Designing a minibinder against dTDP-4-dehydrorhamnose reductase

Target, dTDP-4-dehydrorhamnose reductase from Gammaproteobacteria: MKIVVIGKSGQLAQELQHLLPESASFLGRKDIDLTDYDRLSSTLDTLAPQVIINASAYTAVDKAESEPKAARLINTQGVENLARYCKAADAFMVHVSTDYVFNGHKGVPYTPDDAIEPQGVYGKTKADGEKALLELLPQQSCLLRTAWVYSVHGNNFVKTMLTLMDTKPQLGVIDDQIGTPTWARGLAEACVFAAQNRTQGVYHWTDEGVASWYDFAHAIQELAVQKGLLETAIPIKPIPSSQYPTPAKRPHYSVLDKTATRATFSAITPRHWRTQLAEMLDAL

Starting binder, 63 residues: MKFLKKYEEENFTLYAFKDKDGDEVFFSYPKDGAQPPTFYGFKGDIEEQAKEVIEELKKIFSQ

Predicted structure:
């Protein structure tokens, strides 16, 4: 099976490089132009993929509010062009989306069938990409929505917290935005499973459990001190989100329901987010 | 609380303020992902300082 991954340097793309065989190809920004269908089609024809995993996205949530065209080029037009290619080439597409397609007001975990009501530009561009994917590839796609991705790679909340906890006398962290931390390695495993099995449908993938950002920060520090990554703990103070002005509005509660995912991805054992965080910290 | 300077870093933007005692306080905005902003460098009453910083940030963001 020929697998092509769109994305090379991002967190998910790097975890996929460790899981996929050497026969898999990884296309970064220098290798493929997602905004030009004819060039995209010509590039992909040389590889003749049977499955495309789209690990690419414009992910600057706040910056998207001031550059909506750039966000749409990747998150909407790029996804549409990949889906058009997969339809024409009879290829399967695995695509990763976000909890930010939901408005965060439900108060219980979101199911794959819940209404799509993004509150910001990032979420809107991702939601429009999902719509294009499902219209073009209703039987040839797996859509995985995730949240709060972190890893040993790149920049993320875990590495940000470790740096600040090592250098600052105290931190204030939001305690009233609720989601689930997701280790990119587990998300990569889900993408590989979907690619290998051509798992059709819309699914949610996060680690098990629930956290605020404050709870996540607290766990990062506790585990990092225990593992010797930090010498001492610092005060972490919970702060309501009303004291954190941001260009993009964040959902209050965006926990994703994984009932269908557990049933379909049954070969992958669900793990609590704190367990996954401990393993990620061991891999630093 | 007085706004001092905006710093552009590779992975975040820092907004630096000076409190009434002359000490620096920072609000960090990550440039990537869903990460929340982080508040640090606080001395004294965190609610009072955060309120003052937020009012200054609203002015900055409205420009």
């Amino acid at each position: 099976m020929k697998i092509v991954v769109i994305g090379k340097s991002g967190q998910l793309a790097q975890e996929l490089q460790h899981l996929l065989p050497e026969s898999a190809s990884f296309l970064g920004r220098k290798d493929i132009d997602l905004t030009d269908y004819d060039r995209l089609s010509s590039t992909l024809d040389t590889l003749a993929p049977q499955v495309i995993i789209n690990a690419s996205a414009y992910t600057a949530v706040d910056k998207a509010e001031s550059e909506p065209k750039a966000a749409r080029l990747i998150n909407t037009q790029g996804v549409e062009n990949l889906a058009r290619y997969c339809k024409a080439a009879d290829a399967f597409m695995v695509h990763v989306s976000t909890d930010y397609v939901f408005n965060g007001h439900k108060g219980v975990p979101y199911t794959p069938d819940d209404a799509i009501e993004p509150q910001g530009v990032y979420g809107k561009t991702k939601a429009d990409g999902e719509k294009a994917l499902l219209e073009l590839l209703p039987q040839q796609s797996c859509l995985l929505r995730t949240a709060w991705v972190y890893s040993v790679h790149g920049n993320n909340f875990v590495k940000t917290m470790l740096t600040l906890m090592d250098t600052k006398p105290q931190l204030g962290v939001i305690d009233d935005q609720i989601g689930t931390p997701t280790w990119a390695r587990g998300l990569a495993e889900a993408c590989v499973f979907a690619a290998q099995n051509r798992t059709q449908g819309v699914y949610h993938w996060t680690d098990e459990g629930v956290a605020s950002w404050y709870d996540f920060a607290h766990a990062i520090q506790e585990l990092a001190v225990q593992k010797g990554l930090l010498e001492t703990a610092i005060p972490i103070k919970p702060i309501p989100s009303s004291q954190y002005p941001t260009p993009a509005k964040r959902p209050h509660y965006s926990v994703l329901d994984k009932t269908a995912t557990r049933a379909t991805f049954s070969a992958i054992t669900p793990r609590h987010w704190r367990t996954q965080l401990a393993e990620m910290l061991d891999a630093l | 609380m007085k706004f001092l300077k905006k710093y552009e870093e590779e992975n975040f933007t820092l907004y630096a303020f000076k409190d009434k005692d002359g000490d620096e306080v920072f609000f960090s905005y990550p440039k990537d992902g869903a990460q929340p902003p982080t508040f640090y460098g606080f001395k004294g009453d965190i609610e009072e300082q955060a309120k003052e910083v937020i009012e200054e940030l609203k002015k900055i963001f409205s420009q």

The binder's fourth strand pairs with the backbone of target Gly172, beside target Leu164 and Leu171. The preceding loop rests against target Phe157 and Trp213, while the binder's helix covers target Ile239 and Pro245. All structures and binding effects here are computed predictions, not experimental findings. Each candidate changes binder residues in the best design so far and is compared with that design.

1. Problem: Should I prioritize Gln35Leu with Phe61Ile? Solution: No; predicted binding falls sharply. Gln35 lies against target Asn156 and Phe157 and hydrogen-bonds to target Thr160, while Phe61 touches target Pro245. Leucine's side chain cannot hydrogen-bond, which may matter, but the candidate cannot be placed reliably and neither change is isolated.

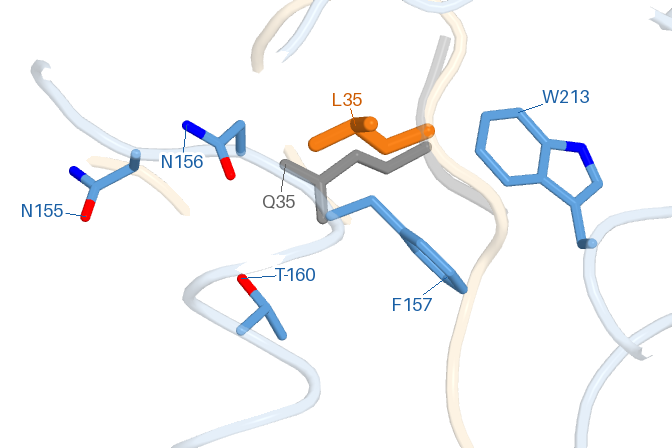
Gln35Leu near target Asn156, Phe157 and Thr160, with the old side chain gray, the new one orange and target residues blue. These views use one predicted model apiece and draw its polar contacts as dashes; only those that persist from model to model count as bonds in the text.

2. Problem: How do Thr38Tyr and Ile54Gln affect the bound state? Solution: Its predicted stability is essentially unaltered. Tyr38 keeps threonine's contact with target Leu164 and also reaches Thr160 and Met161. Gln54 trades packing on target Gln243 for a hydrogen bond to the Ser242 backbone. Binder Gln35 loses its bond to target Thr160, perhaps offsetting these gains. The starting design stays.

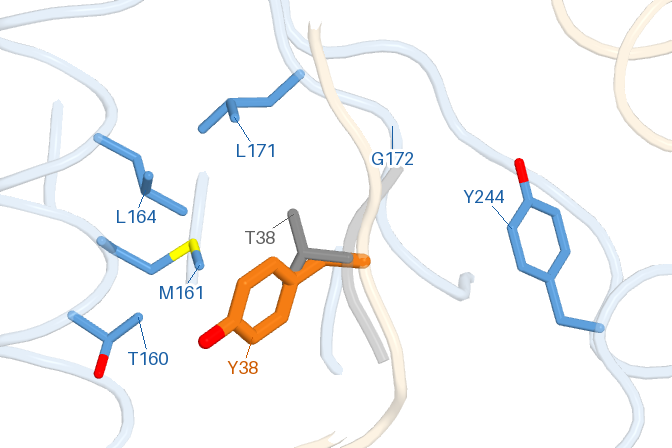
Thr38Tyr near target Thr160, Met161 and Leu164.

3. Problem: Tighter or looser binding after Gln35Leu and Lys43Phe? Solution: Looser, by prediction. Lys43 only grazes target Gln170, and the new contacts are too uncertain to describe. Both candidates containing Leu35 lose ground, suggesting that glutamine's amide matters, though neither tests it alone.

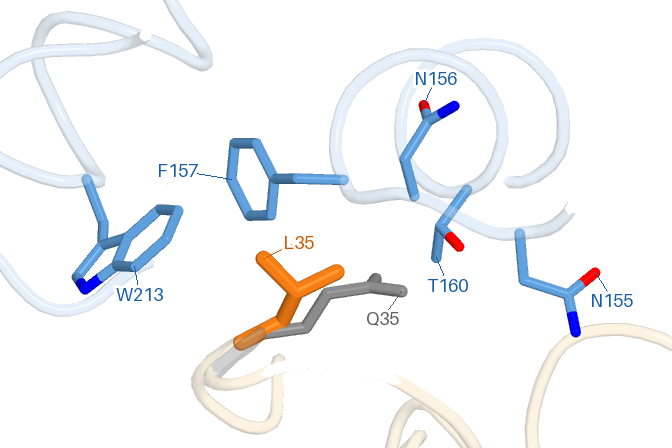
Gln35Leu near target Asn156, Phe157 and Thr160.

4. Problem: Characterise the binding outcome of Pro36Met with Tyr40Glu. Solution: Predicted binding is greatly impaired. Pro36 nestles against target Phe157, Ile174 and Trp213, and Tyr40 against target Leu164, Lys168 and Leu171. No dependable complex emerges for the replacements. Loosening the loop or putting a charge beside leucines could each be costly.

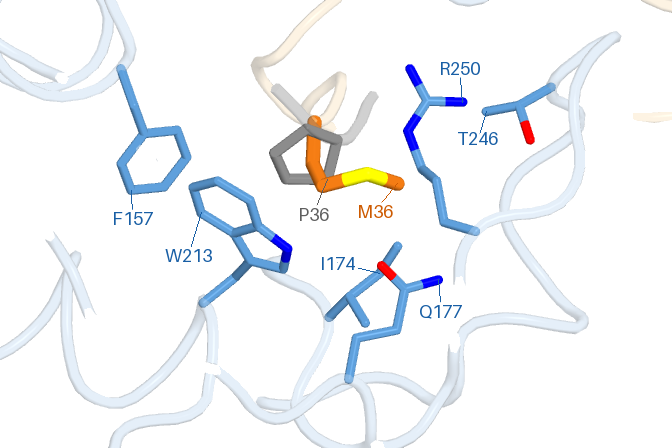
Pro36Met near target Phe157, Ile174 and Trp213.

5. Problem: Should I prioritize Gly41Ala when choosing which binders to make? Solution: Yes; predicted binding rises sharply. Gly41, in the fourth strand, hardly meets target Gln170, whereas Ala41 hydrogen-bonds to it through its backbone. Binder Phe42 gains target Pro169, and binder Tyr29 shifts from target Pro245 to Asp62. A methyl group probably steadies the strand while adding little bulk. The change is carried forward.

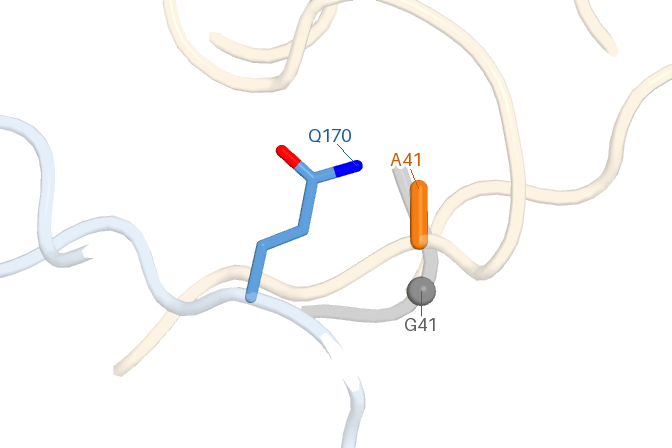
Gly41Ala beside target Gln170.

6. Problem: What is the impact of Ile54Lys on the bound state? Solution: The modelled complex is strongly destabilised. Ile54, in the helix, now rests on target Tyr244. Lys54 instead touches target Ser242, Gln243 and Pro245 and hydrogen-bonds to the Ser242 backbone. These contacts do not readily explain so large a loss.

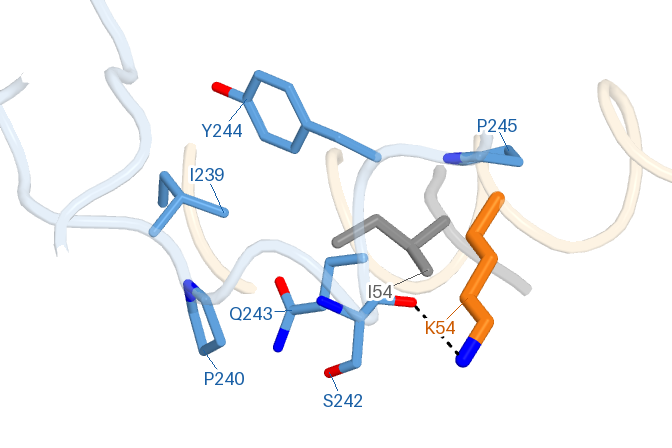
Ile54Lys near target Ser242, Gln243, Tyr244 and Pro245.

7. Problem: Tighter or looser after Ser28Tyr, Phe39Leu and Gln49Leu? Solution: Predicted binding is tighter. Ser28, in the third strand, has no lasting contact, but Tyr28 reaches target Thr160 and Leu164. Leu39 retains the backbone pairing with target Gly172 while giving up phenylalanine's packing there and on target Ile239. Helix position 49 makes no steady contact either way. The new ring covering the target's helix plausibly helps, but its effect is not isolated. All three changes are kept.

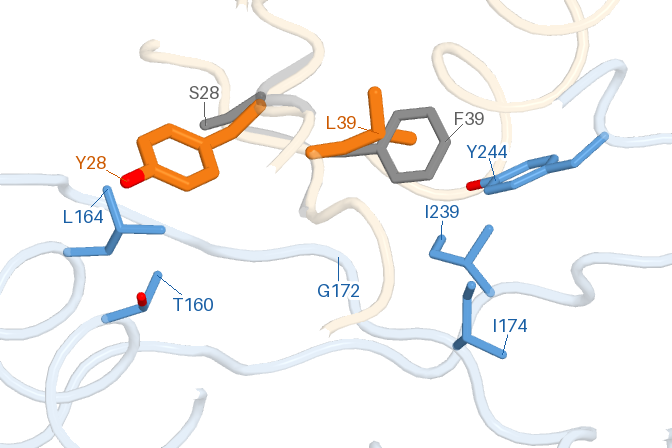
Phe39Leu and Ser28Tyr near target Thr160, Leu164, Gly172 and Ile239.

8. Problem: Characterise the outcome of Tyr29Ile, Leu39Phe and Ala41Glu. Solution: Computed binding is severely impaired. Ile29 loses tyrosine's hydrogen bond to target Asp62 and its packing on Asp62 and Thr246. Phe39 adds contacts with target Ile239 and Tyr244. Glu41 touches and hydrogen-bonds to target Gln170, but no longer bonds through its backbone. The losses at 29 or 41 may outweigh the extra packing.

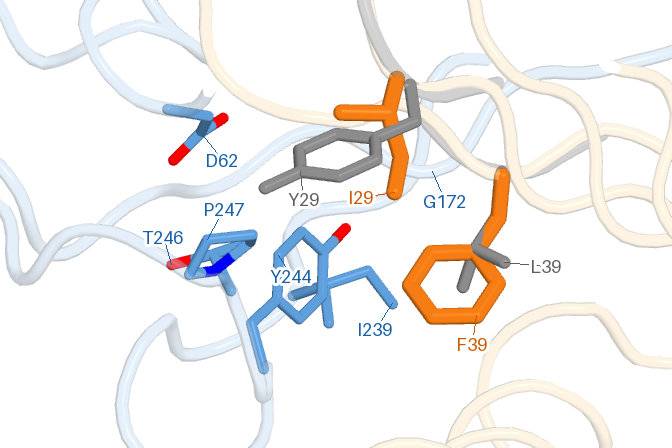
Leu39Phe and Tyr29Ile near target Asp62, Ile239 and Tyr244.

9. Problem: Should I prioritize Ala34Ser? Solution: No particular reason; predicted binding is about unchanged. Either small residue in this loop merely brushes target Trp213, so the hydroxyl seems to find no useful partner. Ala34 stays.

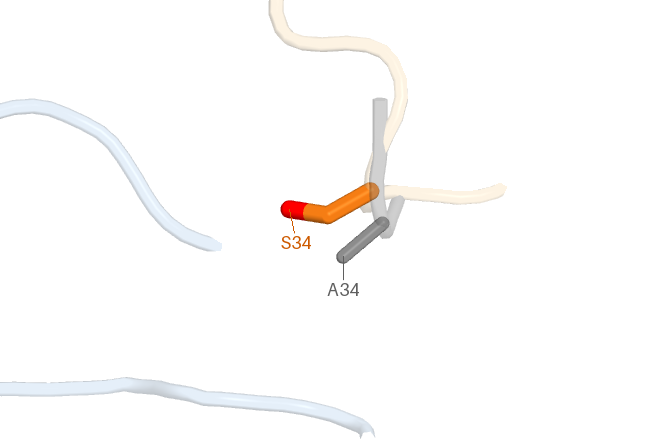
Ala34Ser, with no target residue close enough to draw.

10. Problem: How do Tyr29Leu and Ile54Lys affect the bound state? Solution: It is predicted to be stabilised. Leu29 gives up the hydrogen bond to target Asp62 and only skims the surface. Lys54 exchanges target Tyr244 for Ser242, Gln243 and Pro245. The backbones of binder Gln35 and Leu39 gain hydrogen bonds to target Arg250 and Tyr244, respectively. Since Ile54Lys alone fares badly in candidate 6, its effect apparently depends on the surrounding sequence; perhaps the smaller Leu29 lets the binder settle differently. Both changes are carried forward.

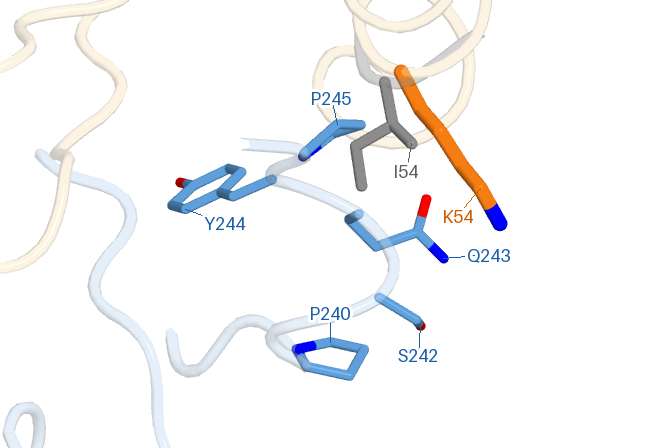
Ile54Lys near target Ser242, Gln243 and Pro245.

11. Problem: Tighter or looser after Asn11Ser, Phe27Arg and Leu39His? Solution: Much looser in the model. The shorter Ser11 loses its loop's hydrogen bond to target Asn155. Arg27 still touches target Tyr244 and adds a bond to the Pro245 backbone. His39 stays paired with target Gly172 but loses its backbone bond to Tyr244. Polar side chains may suit that aromatic ring less well than the hydrophobic pair they replace.

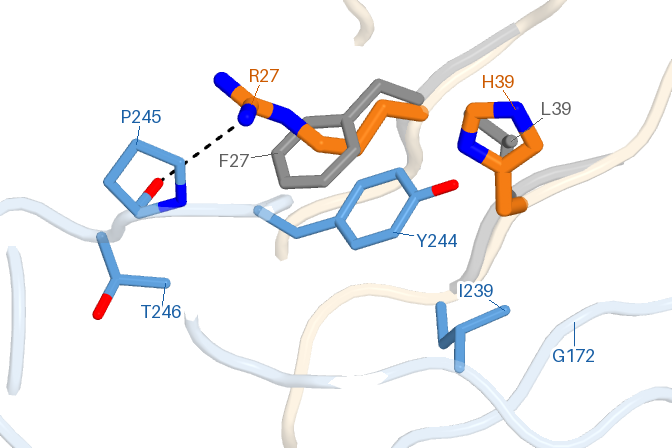
Leu39His and Phe27Arg near target Gly172, Tyr244 and Pro245.

12. Problem: Characterise the outcome of Pro30Tyr, Pro36Gln and Lys54Leu. Solution: Predicted binding is greatly impaired. Tyr30 packs against target Asp62 and Thr246, where proline only grazes Asp62, and Gln36 adds target Ile174 to Phe157 and Trp213. However, the binder shifts: Leu54 has no steady partner, and binder Asn11 and Phe27 leave target Asn155 and Tyr244. Removing two prolines may relax the shape that positions the interface.

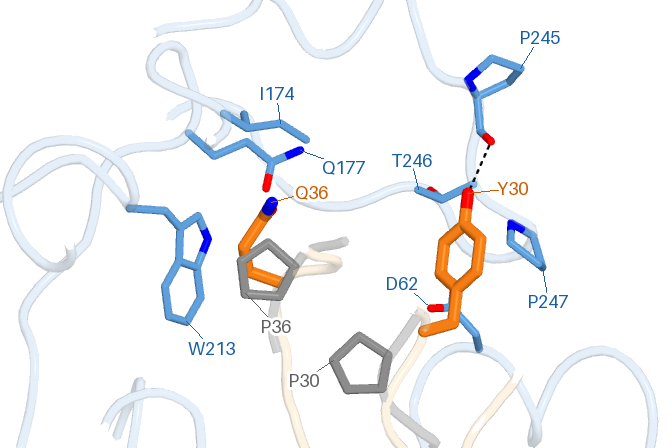
Pro36Gln and Pro30Tyr near target Asp62, Ile174, Trp213 and Thr246.

13. Problem: Should I prioritize Thr38Leu, Ala41Gly and Ile46Ser together? Solution: No; expected binding falls. Leu38 keeps target Met161 but swaps Leu164 and Leu171 for Val173. Gly41 loses the backbone bond to target Gln170, and Ser46 abandons isoleucine's packing on target Gln170, Leu171, Lys237 and Ile239. Candidate 5 suggests that restoring glycine contributes, and stripping hydrophobic bulk from the helix may too.

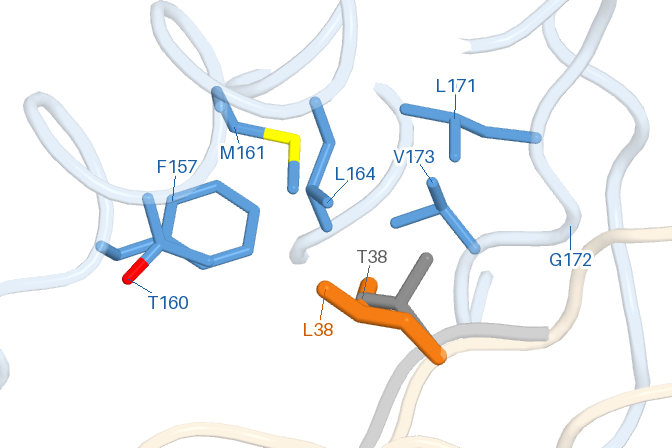
Thr38Leu near target Met161, Leu164, Leu171 and Val173.

14. Problem: What do Glu47Met, Lys51Met and Phe61Leu do to the bound state? Solution: They are predicted to destabilise it. Along the helix, position 47 moves from target Ile239 to Lys237, while 51 still scarcely reaches target Gln243. Phe61 spans target Pro245, Thr246 and Pro247, but Leu61 holds only Pro245. Aromatic rings stack well on prolines, so losing this one is a plausible cost.

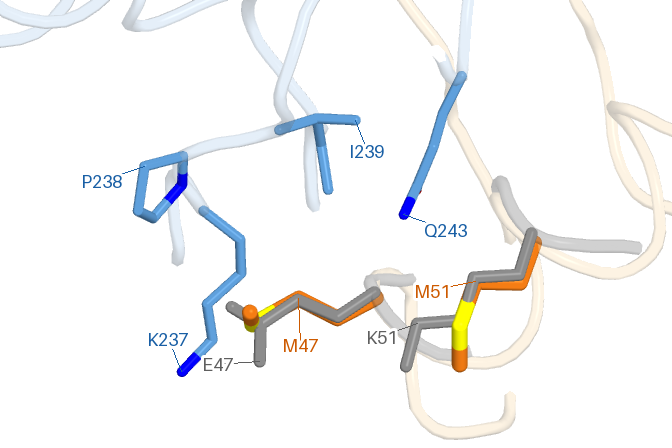
Glu47Met and Lys51Met near target Lys237, Ile239 and Gln243.

15. Problem: Tighter or looser after Phe27Leu? Solution: Looser, by prediction. Both side chains reach target Tyr244 from the third strand, but with leucine, binder Pro37 loses target Ile174 and Tyr244. The broad, flat ring probably supports this cluster better than a branched chain.

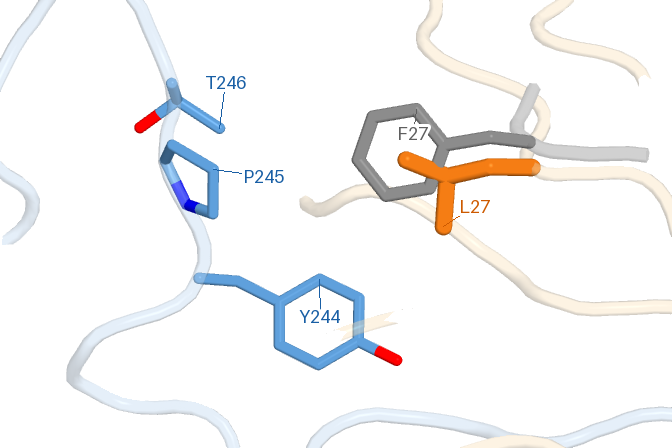
Phe27Leu near target Tyr244, Pro245 and Thr246.

The overall best is candidate 10, predicted to bind far better than the start. It carries Ser28Tyr, Tyr29Leu, Phe39Leu, Gly41Ala, Gln49Leu and Ile54Lys.

Final binder: MKFLKKYEEENFTLYAFKDKDGDEVFFYLPKDGAQPPTLYAFKGDIEELAKEVKEELKKIFSQ

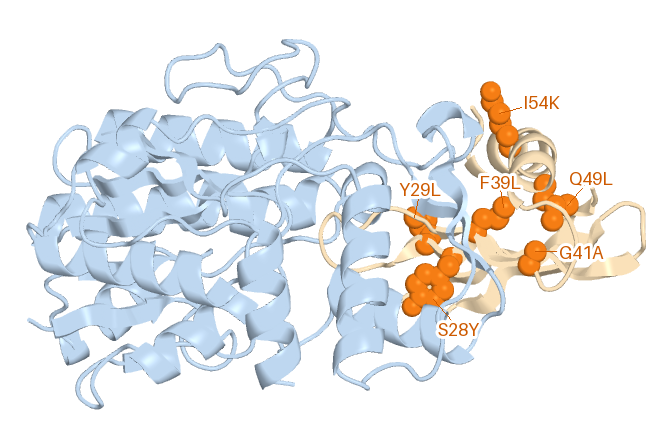
The final complex, with the target pale blue, the binder pale orange and side chains that differ from the start as orange spheres.

The predictions favor a binder strand whose backbone bonds to target Gly172 and Gln170, with leucine at 39 and alanine at 41, the only residue to bring a gain on its own. They favor aromatic rings around that strand: Phe27 against target Tyr244 and, on evidence from combined changes, Tyr28 and Tyr40 against target Leu164 and Phe61 across target Pro245 to Pro247. The interface also appears to rely on a hydrogen-bonding Gln35 at target Thr160, a rigid Pro36 against target Phe157 and Trp213, and a hydrophobic Ile46 beside target Leu171 and Ile239.

In the binder, the predictions argue against glycine at 41 and leucine at 27, and support Lys54 only in the later sequence containing Leu29. More tentatively, they discourage leucine at 35, replacing Pro36, shrinking Phe61, and polar replacements at 27, 39, 40, 41 and 46.